# Swapping side chains on a nanobody against an SOS-response transcriptional repressor

The target was an SOS-response transcriptional repressor, or possibly one domain of it: MKVNIWKIRNERGLSLDDLELLTGINRNRINRIEQENPKYFPNILELEKIAEALDLKIIDLFDSDYKM

The starting nanobody, numbered sequentially along its chain: QVQLVESGGALVQPGGSLRLSCAASGFISRYKLLRWYRQAPGKEREWVAGMRVKDGSTSYEDSVKGRFTISRDDARNTVYLQMNSLKPEDTAVYYCNVVRREQYWGQGTQVTVSS

Structure prediction before any mutation:
């Protein structure tokens, strides 16, 4: 599974502070979620908050062989 | 495809106040985030203030905290920036910005703080 939040956030010109304001998730936690490191993968509730903030579906936030 | 038009920029003495307005051609309630940026001559555009549309929560750049206030009037589709205790370093073109999936910018309004 690969998380695509960094790419989407930067394409939209949003800072970590912007996304913290929008989601209520601490910016350091968002920064860890954006890393290419399996140790910091988001939980489903975090993905829901981020999807709402970005006006996306949860499935738009990650790539997986089991998504389709 | 919202159009944003800023106004209220002026020449003001240090310690003075201004209120900037950003009139939107459409409903600002359709966006997720409202922001103000500024750009001083020879510098990159920098973030100043933001507001989450959903609940009105705000965030500010450290150098303007306590002096600047972002607000909005949904009925008039207008975003405001109240600027108090202005300093020469606040001299810049101020831009309004709104975000949902895409972001949209106004053309800017000039604020000059000088004796």
């Amino acid at each position: 599974m690969k998380v695509n939040i960094w790419k989407i956030r930067n394409e939209r010109g949003l800072s970590l502070d912007d996304l913290e304001l929008l989601t209520g998730i601490n910016r350091n936690r968002i920064n860890r979620i954006e890393q290419e490191n399996p140790k910091y993968f988001p939980n489903i509730l975090e993905l829901e908050k981020i999807a709402e903030a970005l006006d996306l579906k949860i499935i738009d936030l990650f790539d997986s062989d089991y998504k389709m | 495809q919202v159009q944003l038009v800023e106004s209220g920029g002026a020449l003001v003495q240090p310690g003075g106040s201004l209120r900037l307005s950003c009139a939107a051609s459409g409903f600002i309630s359709r966006y997720k985030l409202l922001r103000w940026y500024r750009q001083a001559p020879g510098k990159e555009r920098e973030w100043v203030a933001g507001m989450r549309v959903k609940d009105g929560s705000t965030s500010y750049e450290d150098s303007v905290k306590g002096r600047f206030t972002i607000s909005r009037d949904d009925a008039r589709n207008t975003v405001y920036l109240q600027m108090n205790s202005l300093k020469p370093e606040d001299t810049a073109v101020y831009y309004c910005n709104v975000v949902r999936r895409e972001q949209y910018w106004g053309q800017g309004t000039q604020v000059t703080v000088s004796s």

All structures and binding effects here are computed estimates that would need confirming by experiment.

1. My read on R52E with S59D: a large predicted loss in affinity. In the nanobody's CDR2, Arg52 had rested against the target's Leu21 and Leu22 and hydrogen-bonded to the Leu22 backbone, while Ser59 touched Leu21. The variant could not be placed reliably. Two new negative charges may have suited this acidic surface poorly, though neither swap could be blamed individually.

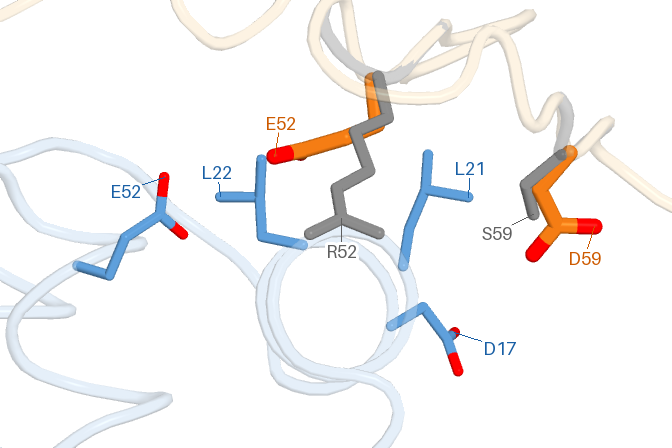
R52E and S59D laid onto the earlier pose near the target's Asp17, Leu21, Leu22 and Glu52, with old side chains gray, new ones orange and target residues blue. These views use one predicted model apiece and draw its polar contacts as dashes; the text goes by what most predictions agree on, which may be fewer bonds.

2. The Q103E variant was predicted to bind far less tightly than the best design so far. Gln103, in CDR3, had only grazed the target's Arg12 and Gly13, yet with glutamate there, no dependable pose emerged. Such faint contacts did not explain the drop.

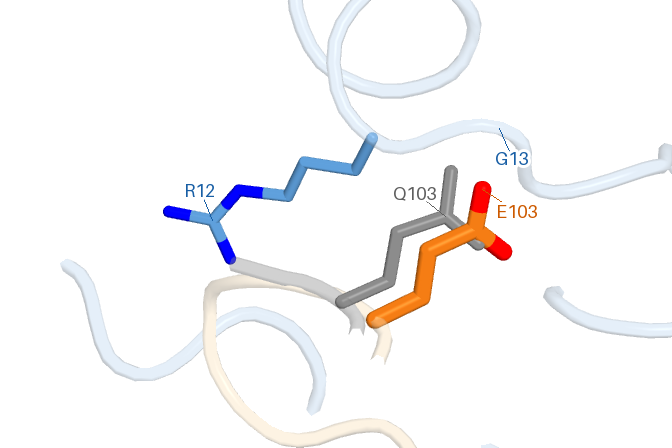
Q103E beside the target's Arg12 and Gly13.

3. In the predictions, R52M appeared to compromise binding severely. Methionine could in principle lie against the target's Leu21 and Leu22, but it lacks arginine's charge and hydrogen-bond donors. The model found no convincing complex, suggesting that greasy contact alone was not enough.

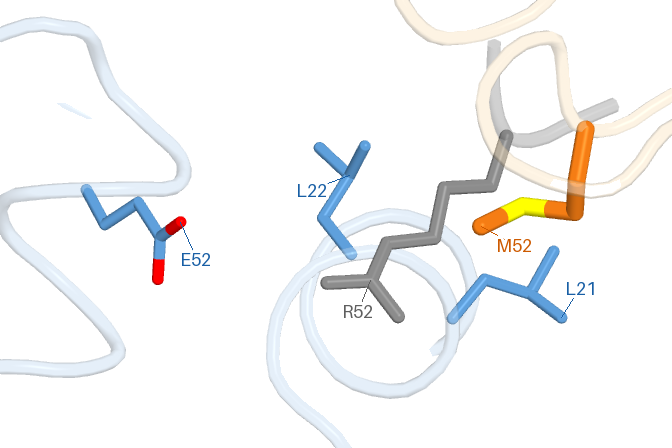
R52M with the target's Leu21, Leu22 and Glu52.

4. With R35Y in place, predicted binding was far worse than for the best design so far. Arg35, in CDR1, had made a salt bridge to the target's Asp18 and a hydrogen bond to the Gly13 backbone. Tyrosine cannot form that salt bridge, which may be why the variant's placement became uncertain.

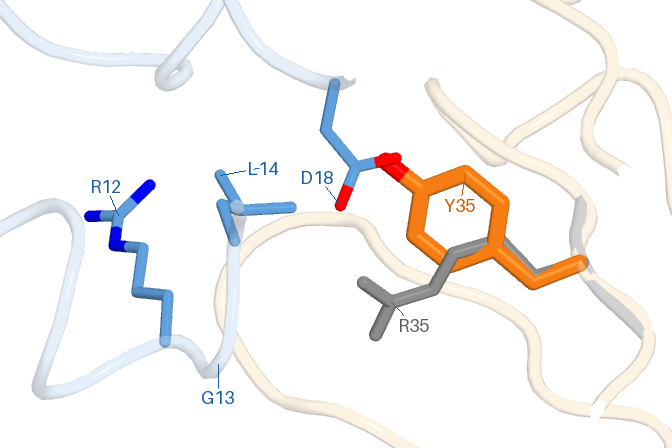
R35Y laid onto the earlier pose, near the target's Gly13, Leu14 and Asp18.

5. Pairing L33F with R35D gave a large predicted affinity loss. Leu33, also in CDR1, had nestled against the target's Asp18 and Leu22. Phenylalanine added bulk there, while Asp35 put a negative charge where arginine had paired with Asp18. No trustworthy pose remained, and either swap could have contributed.

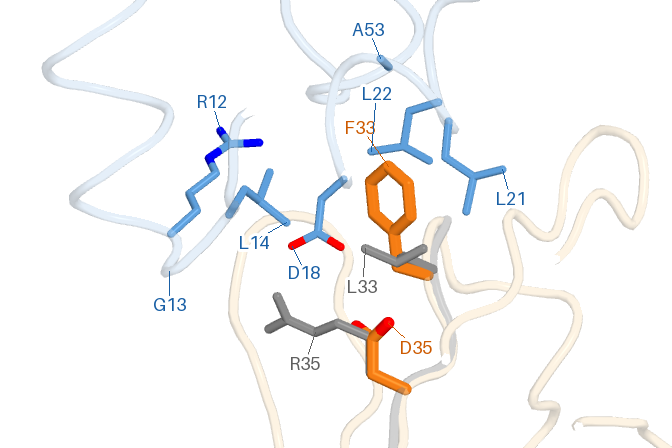
L33F and R35D laid onto the earlier pose, near the target's Gly13, Asp18 and Leu22.

6. I read R52T as a steep fall in predicted affinity. The model could not settle on a binding position. Short, uncharged threonine presumably could not copy arginine's reach across the target's Leu21 and Leu22 to the backbone.

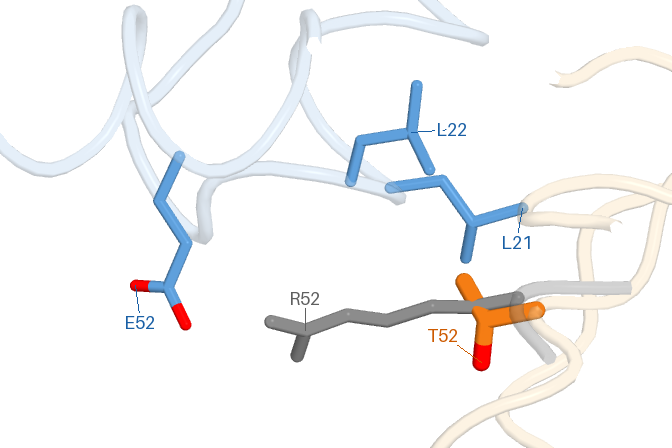
R52T with the target's Leu21, Leu22 and Glu52.

7. The variant carrying T58V and S59R was expected to bind about as well as the best design so far. In CDR2, Val58 brushed the target's Leu21 as threonine had, and Arg59 leaned on that leucine as serine had. Neither swap was kept, and the starting design remained the one to beat.

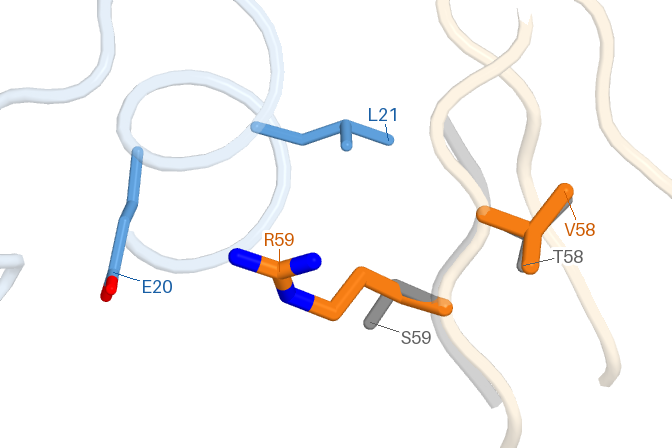
T58V and S59R near the target's Glu20 and Leu21.

8. R35H appeared to weaken predicted binding drastically. Its docking was too uncertain to interpret. Histidine is shorter than arginine and mostly neutral, so this third setback involving position 35 fit a need for a long, positive side chain to reach the target's Asp18 and Gly13.

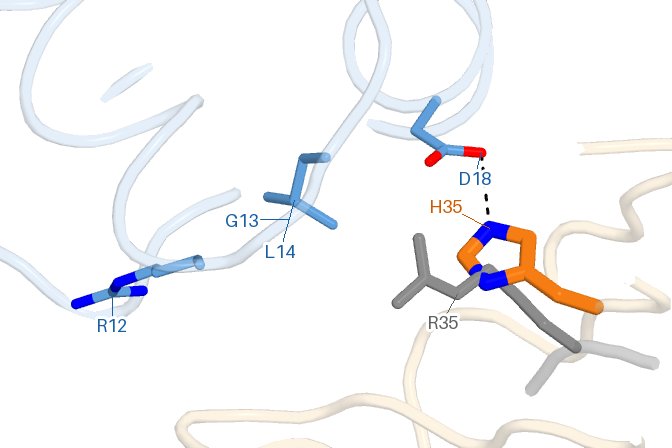
R35H near the target's Gly13, Leu14 and Asp18.

9. With R100H in place, the target was predicted to be held less well. Arg100, in CDR3, had formed a salt bridge with the target's Asp55 and used its own backbone to hydrogen-bond to Arg12. Histidine scarcely reached either. The nanobody's Lys32 lost its salt bridge to the target's Glu52 and its contact with Asp55, and Arg101 lost a backbone hydrogen bond to Arg12. A new bridge from the nanobody's Lys54 to Glu52 apparently did not compensate.

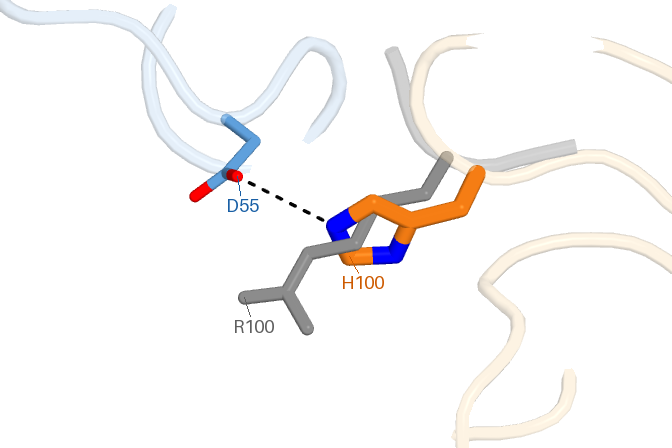
R100H beside the target's Asp55.

10. S59R on its own brought a predicted affinity gain. Arginine lay against the target's Leu21 just as serine had, so the contacts did not explain it, though a positive charge may have suited the nearby acidic residues. The comparison with variant 7 suggested that T58V had offset the benefit. S59R was carried forward in the new best design so far.

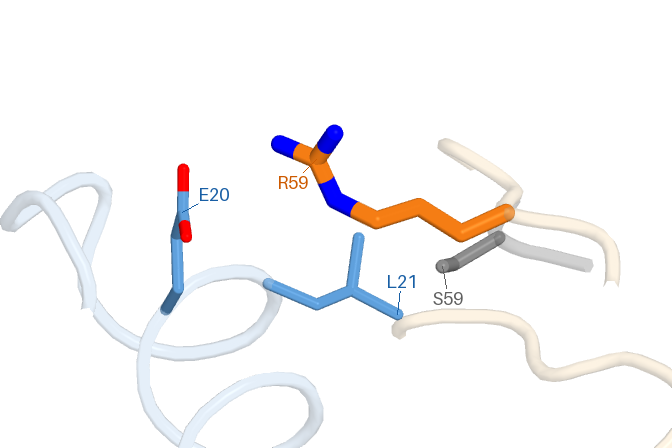
S59R near the target's Glu20 and Leu21.

11. My read on R100K with R101T: a large drop in predicted affinity. Both CDR3 arginines had formed salt bridges with the target's Asp55 and backbone hydrogen bonds to Arg12, and Arg101 had also bonded to the Asp55 backbone. Lys100 now only skimmed Asp55, and Thr101 merely rested on Arg12. The nanobody's Leu33 gained contact with Leu21, while its Val99 left Leu14. Losing the polar network probably mattered most, but the swaps' shares could not be separated.

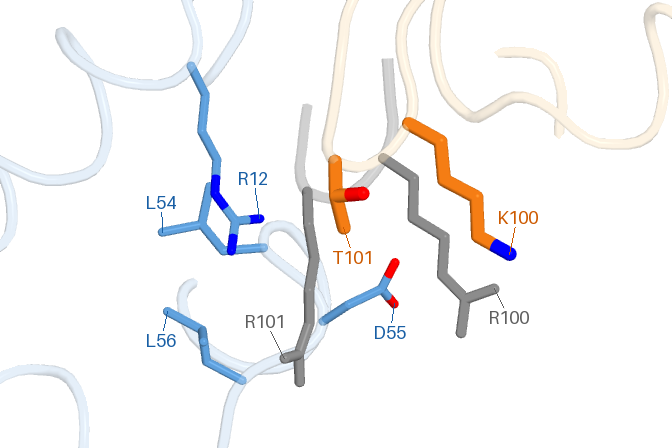
R100K and R101T near the target's Arg12 and Asp55.

12. The R101Y variant was expected to bind much more weakly than the best design so far. Tyrosine still lay against the target's Arg12 and Asp55, hydrogen-bonded to Asp55, and removed a close approach of like charges with Arg12. But the salt bridge and both bonds involving backbone went. The nanobody's Lys32 also switched its salt bridge from Glu52 to Asp55, Arg100 lost its snug fit against Asp55, and Leu33 picked up Leu21. The cost may have lain partly in this rearrangement.

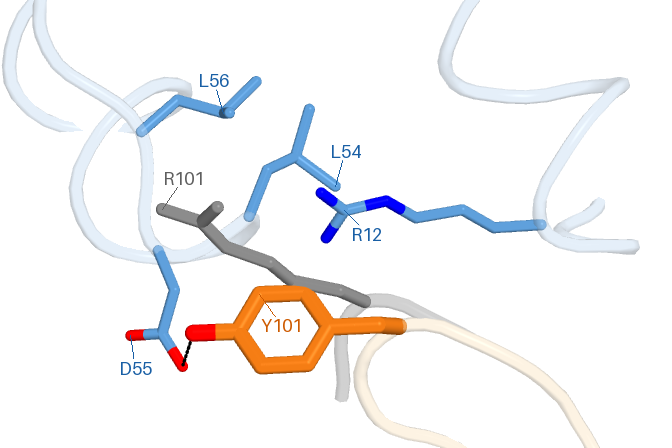
R101Y near the target's Arg12, Leu54 and Asp55.

13. In the calculations, R52K appeared to boost predicted binding. Lysine kept arginine's contacts with the target's Leu21 and Leu22, including the backbone hydrogen bond. Set against glutamate, methionine and threonine, this suggested a need for both length and positive charge, although the contacts did not show why lysine beat arginine. R52K joined S59R in the best design so far.

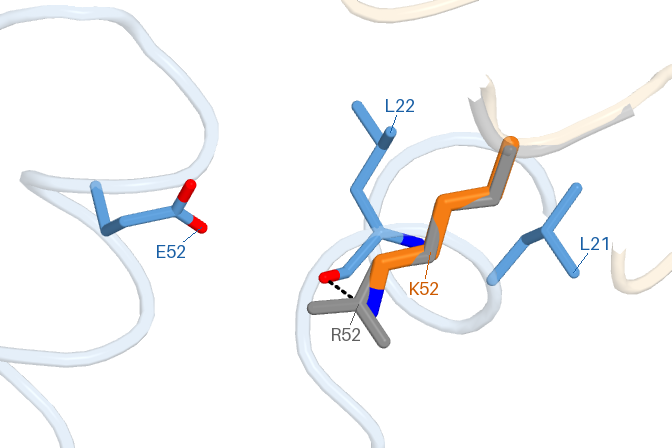
R52K with the target's Leu21, Leu22 and Glu52.

14. With Q103W in place, modelled binding was far poorer. Tryptophan pressed against the target's Glu11 and Arg12, where glutamine had made only glancing contact with Arg12 and Gly13. The nanobody's Trp47 gained a hydrogen bond to Asp18, and Arg59 a salt bridge to Glu20. However, it lost the Lys32 bridge to Glu52, the Val99 contact with Leu14 and the Arg100 backbone bond to Arg12. The ring may have nudged the nanobody out of position.

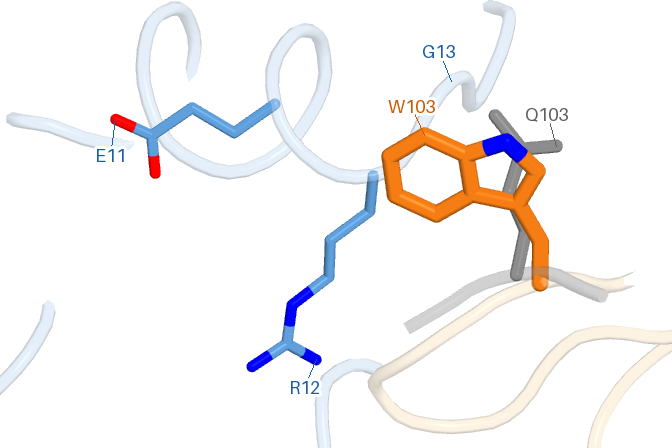
Q103W beside the target's Glu11, Arg12 and Gly13.

15. Combining K32I with R101Y produced a predicted gain in affinity. In CDR1, Lys32 had touched the target's Asp55 and held Glu52 by a salt bridge and a bond to its backbone. Isoleucine instead made a hydrophobic contact with Leu54. Tyr101 gave up arginine's salt bridge but lay against Arg12 and Asp55, hydrogen-bonding to both the side chain and backbone of Asp55, while Arg100 sat less closely against that residue. Since R101Y had fared badly alone, the swaps may have cooperated, though Lys52 was also new since then and K32I was never tried singly. Both were carried forward.

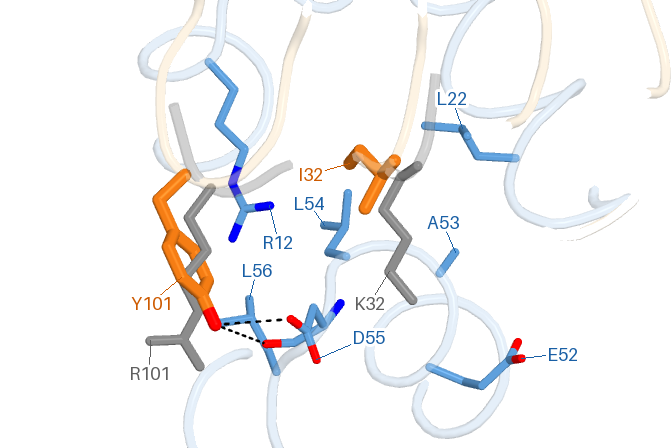
K32I and R101Y near the target's Arg12, Glu52, Leu54 and Asp55.

16. As I read T58S, it made no real difference to predicted affinity. Serine, like threonine, only just reached the target's Leu21, so the missing methyl group seemed to matter little. The design kept Thr58.

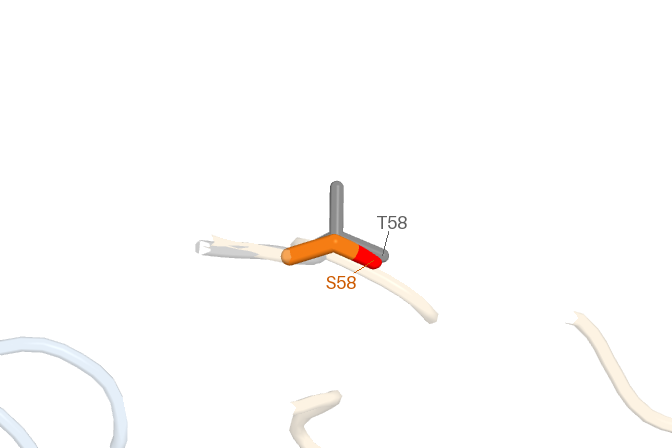
T58S, with no target residue close enough to be drawn.

17. The Q103R variant was predicted to bind far more weakly than the best design so far. No credible pose was found. Arginine might have repelled the target's Arg12, but acidic and aromatic replacements had also fared badly, so charge alone could not explain the preference for glutamine.

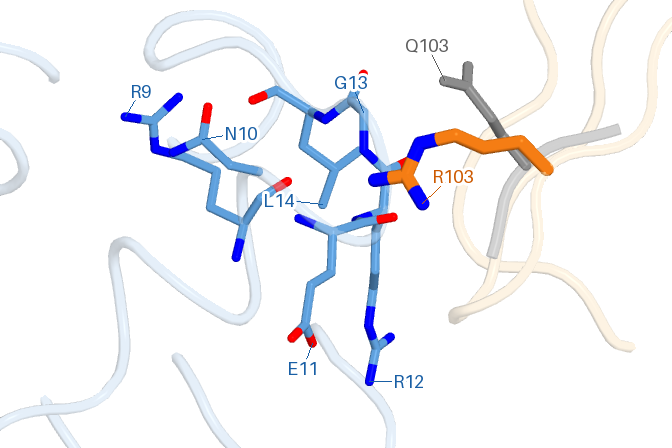
Q103R laid onto the earlier pose, near the target's Arg9, Glu11, Arg12 and Gly13.

The best design overall came from variant 15 and carried K32I, R52K, S59R and R101Y. It was predicted to bind far better than the starting nanobody, with a confidently modelled interface.

Its sequence: QVQLVESGGALVQPGGSLRLSCAASGFISRYILLRWYRQAPGKEREWVAGMKVKDGSTRYEDSVKGRFTISRDDARNTVYLQMNSLKPEDTAVYYCNVVRYEQYWGQGTQVTVSS

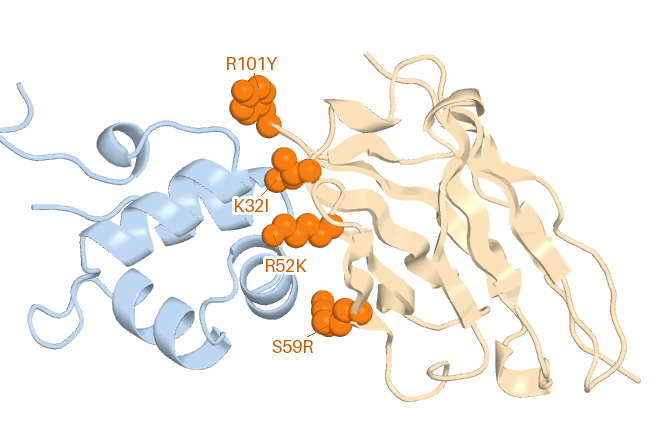
The whole final complex, with the target pale blue, the nanobody pale orange and the side chains that differ from the start as orange spheres.

For this target, the predictions favored long, positive side chains facing its acidic residues. In the final model, the nanobody's Arg35 paired with the target's Asp18 and bonded to the Gly13 backbone. Arg59 bridged to Asp17 and Asp18, Lys54 to Glu52, and Arg100 to Asp55, with its backbone also holding Arg12. Position 52 did best with lysine, lying across the target's Leu21 and Leu22 and bonding to the Leu22 backbone.

Hydrophobic side chains covered the target's leucines: the nanobody's Ile32 met Leu54, Leu33 met Leu22, and Val99 met Leu14. Tyrosine at 101 fit against the target's Arg12 and Asp55, but was favored only in a design that also had Ile32 and Lys52.

The predictions argued against replacing the nanobody's Arg35 or Arg100, removing the positive charge at 52, or adding acidic residues to this face. Position 58 tolerated serine, with valine more doubtful. Gln103 was best left alone, since all three replacements brought large predicted losses despite its slight contact with the target.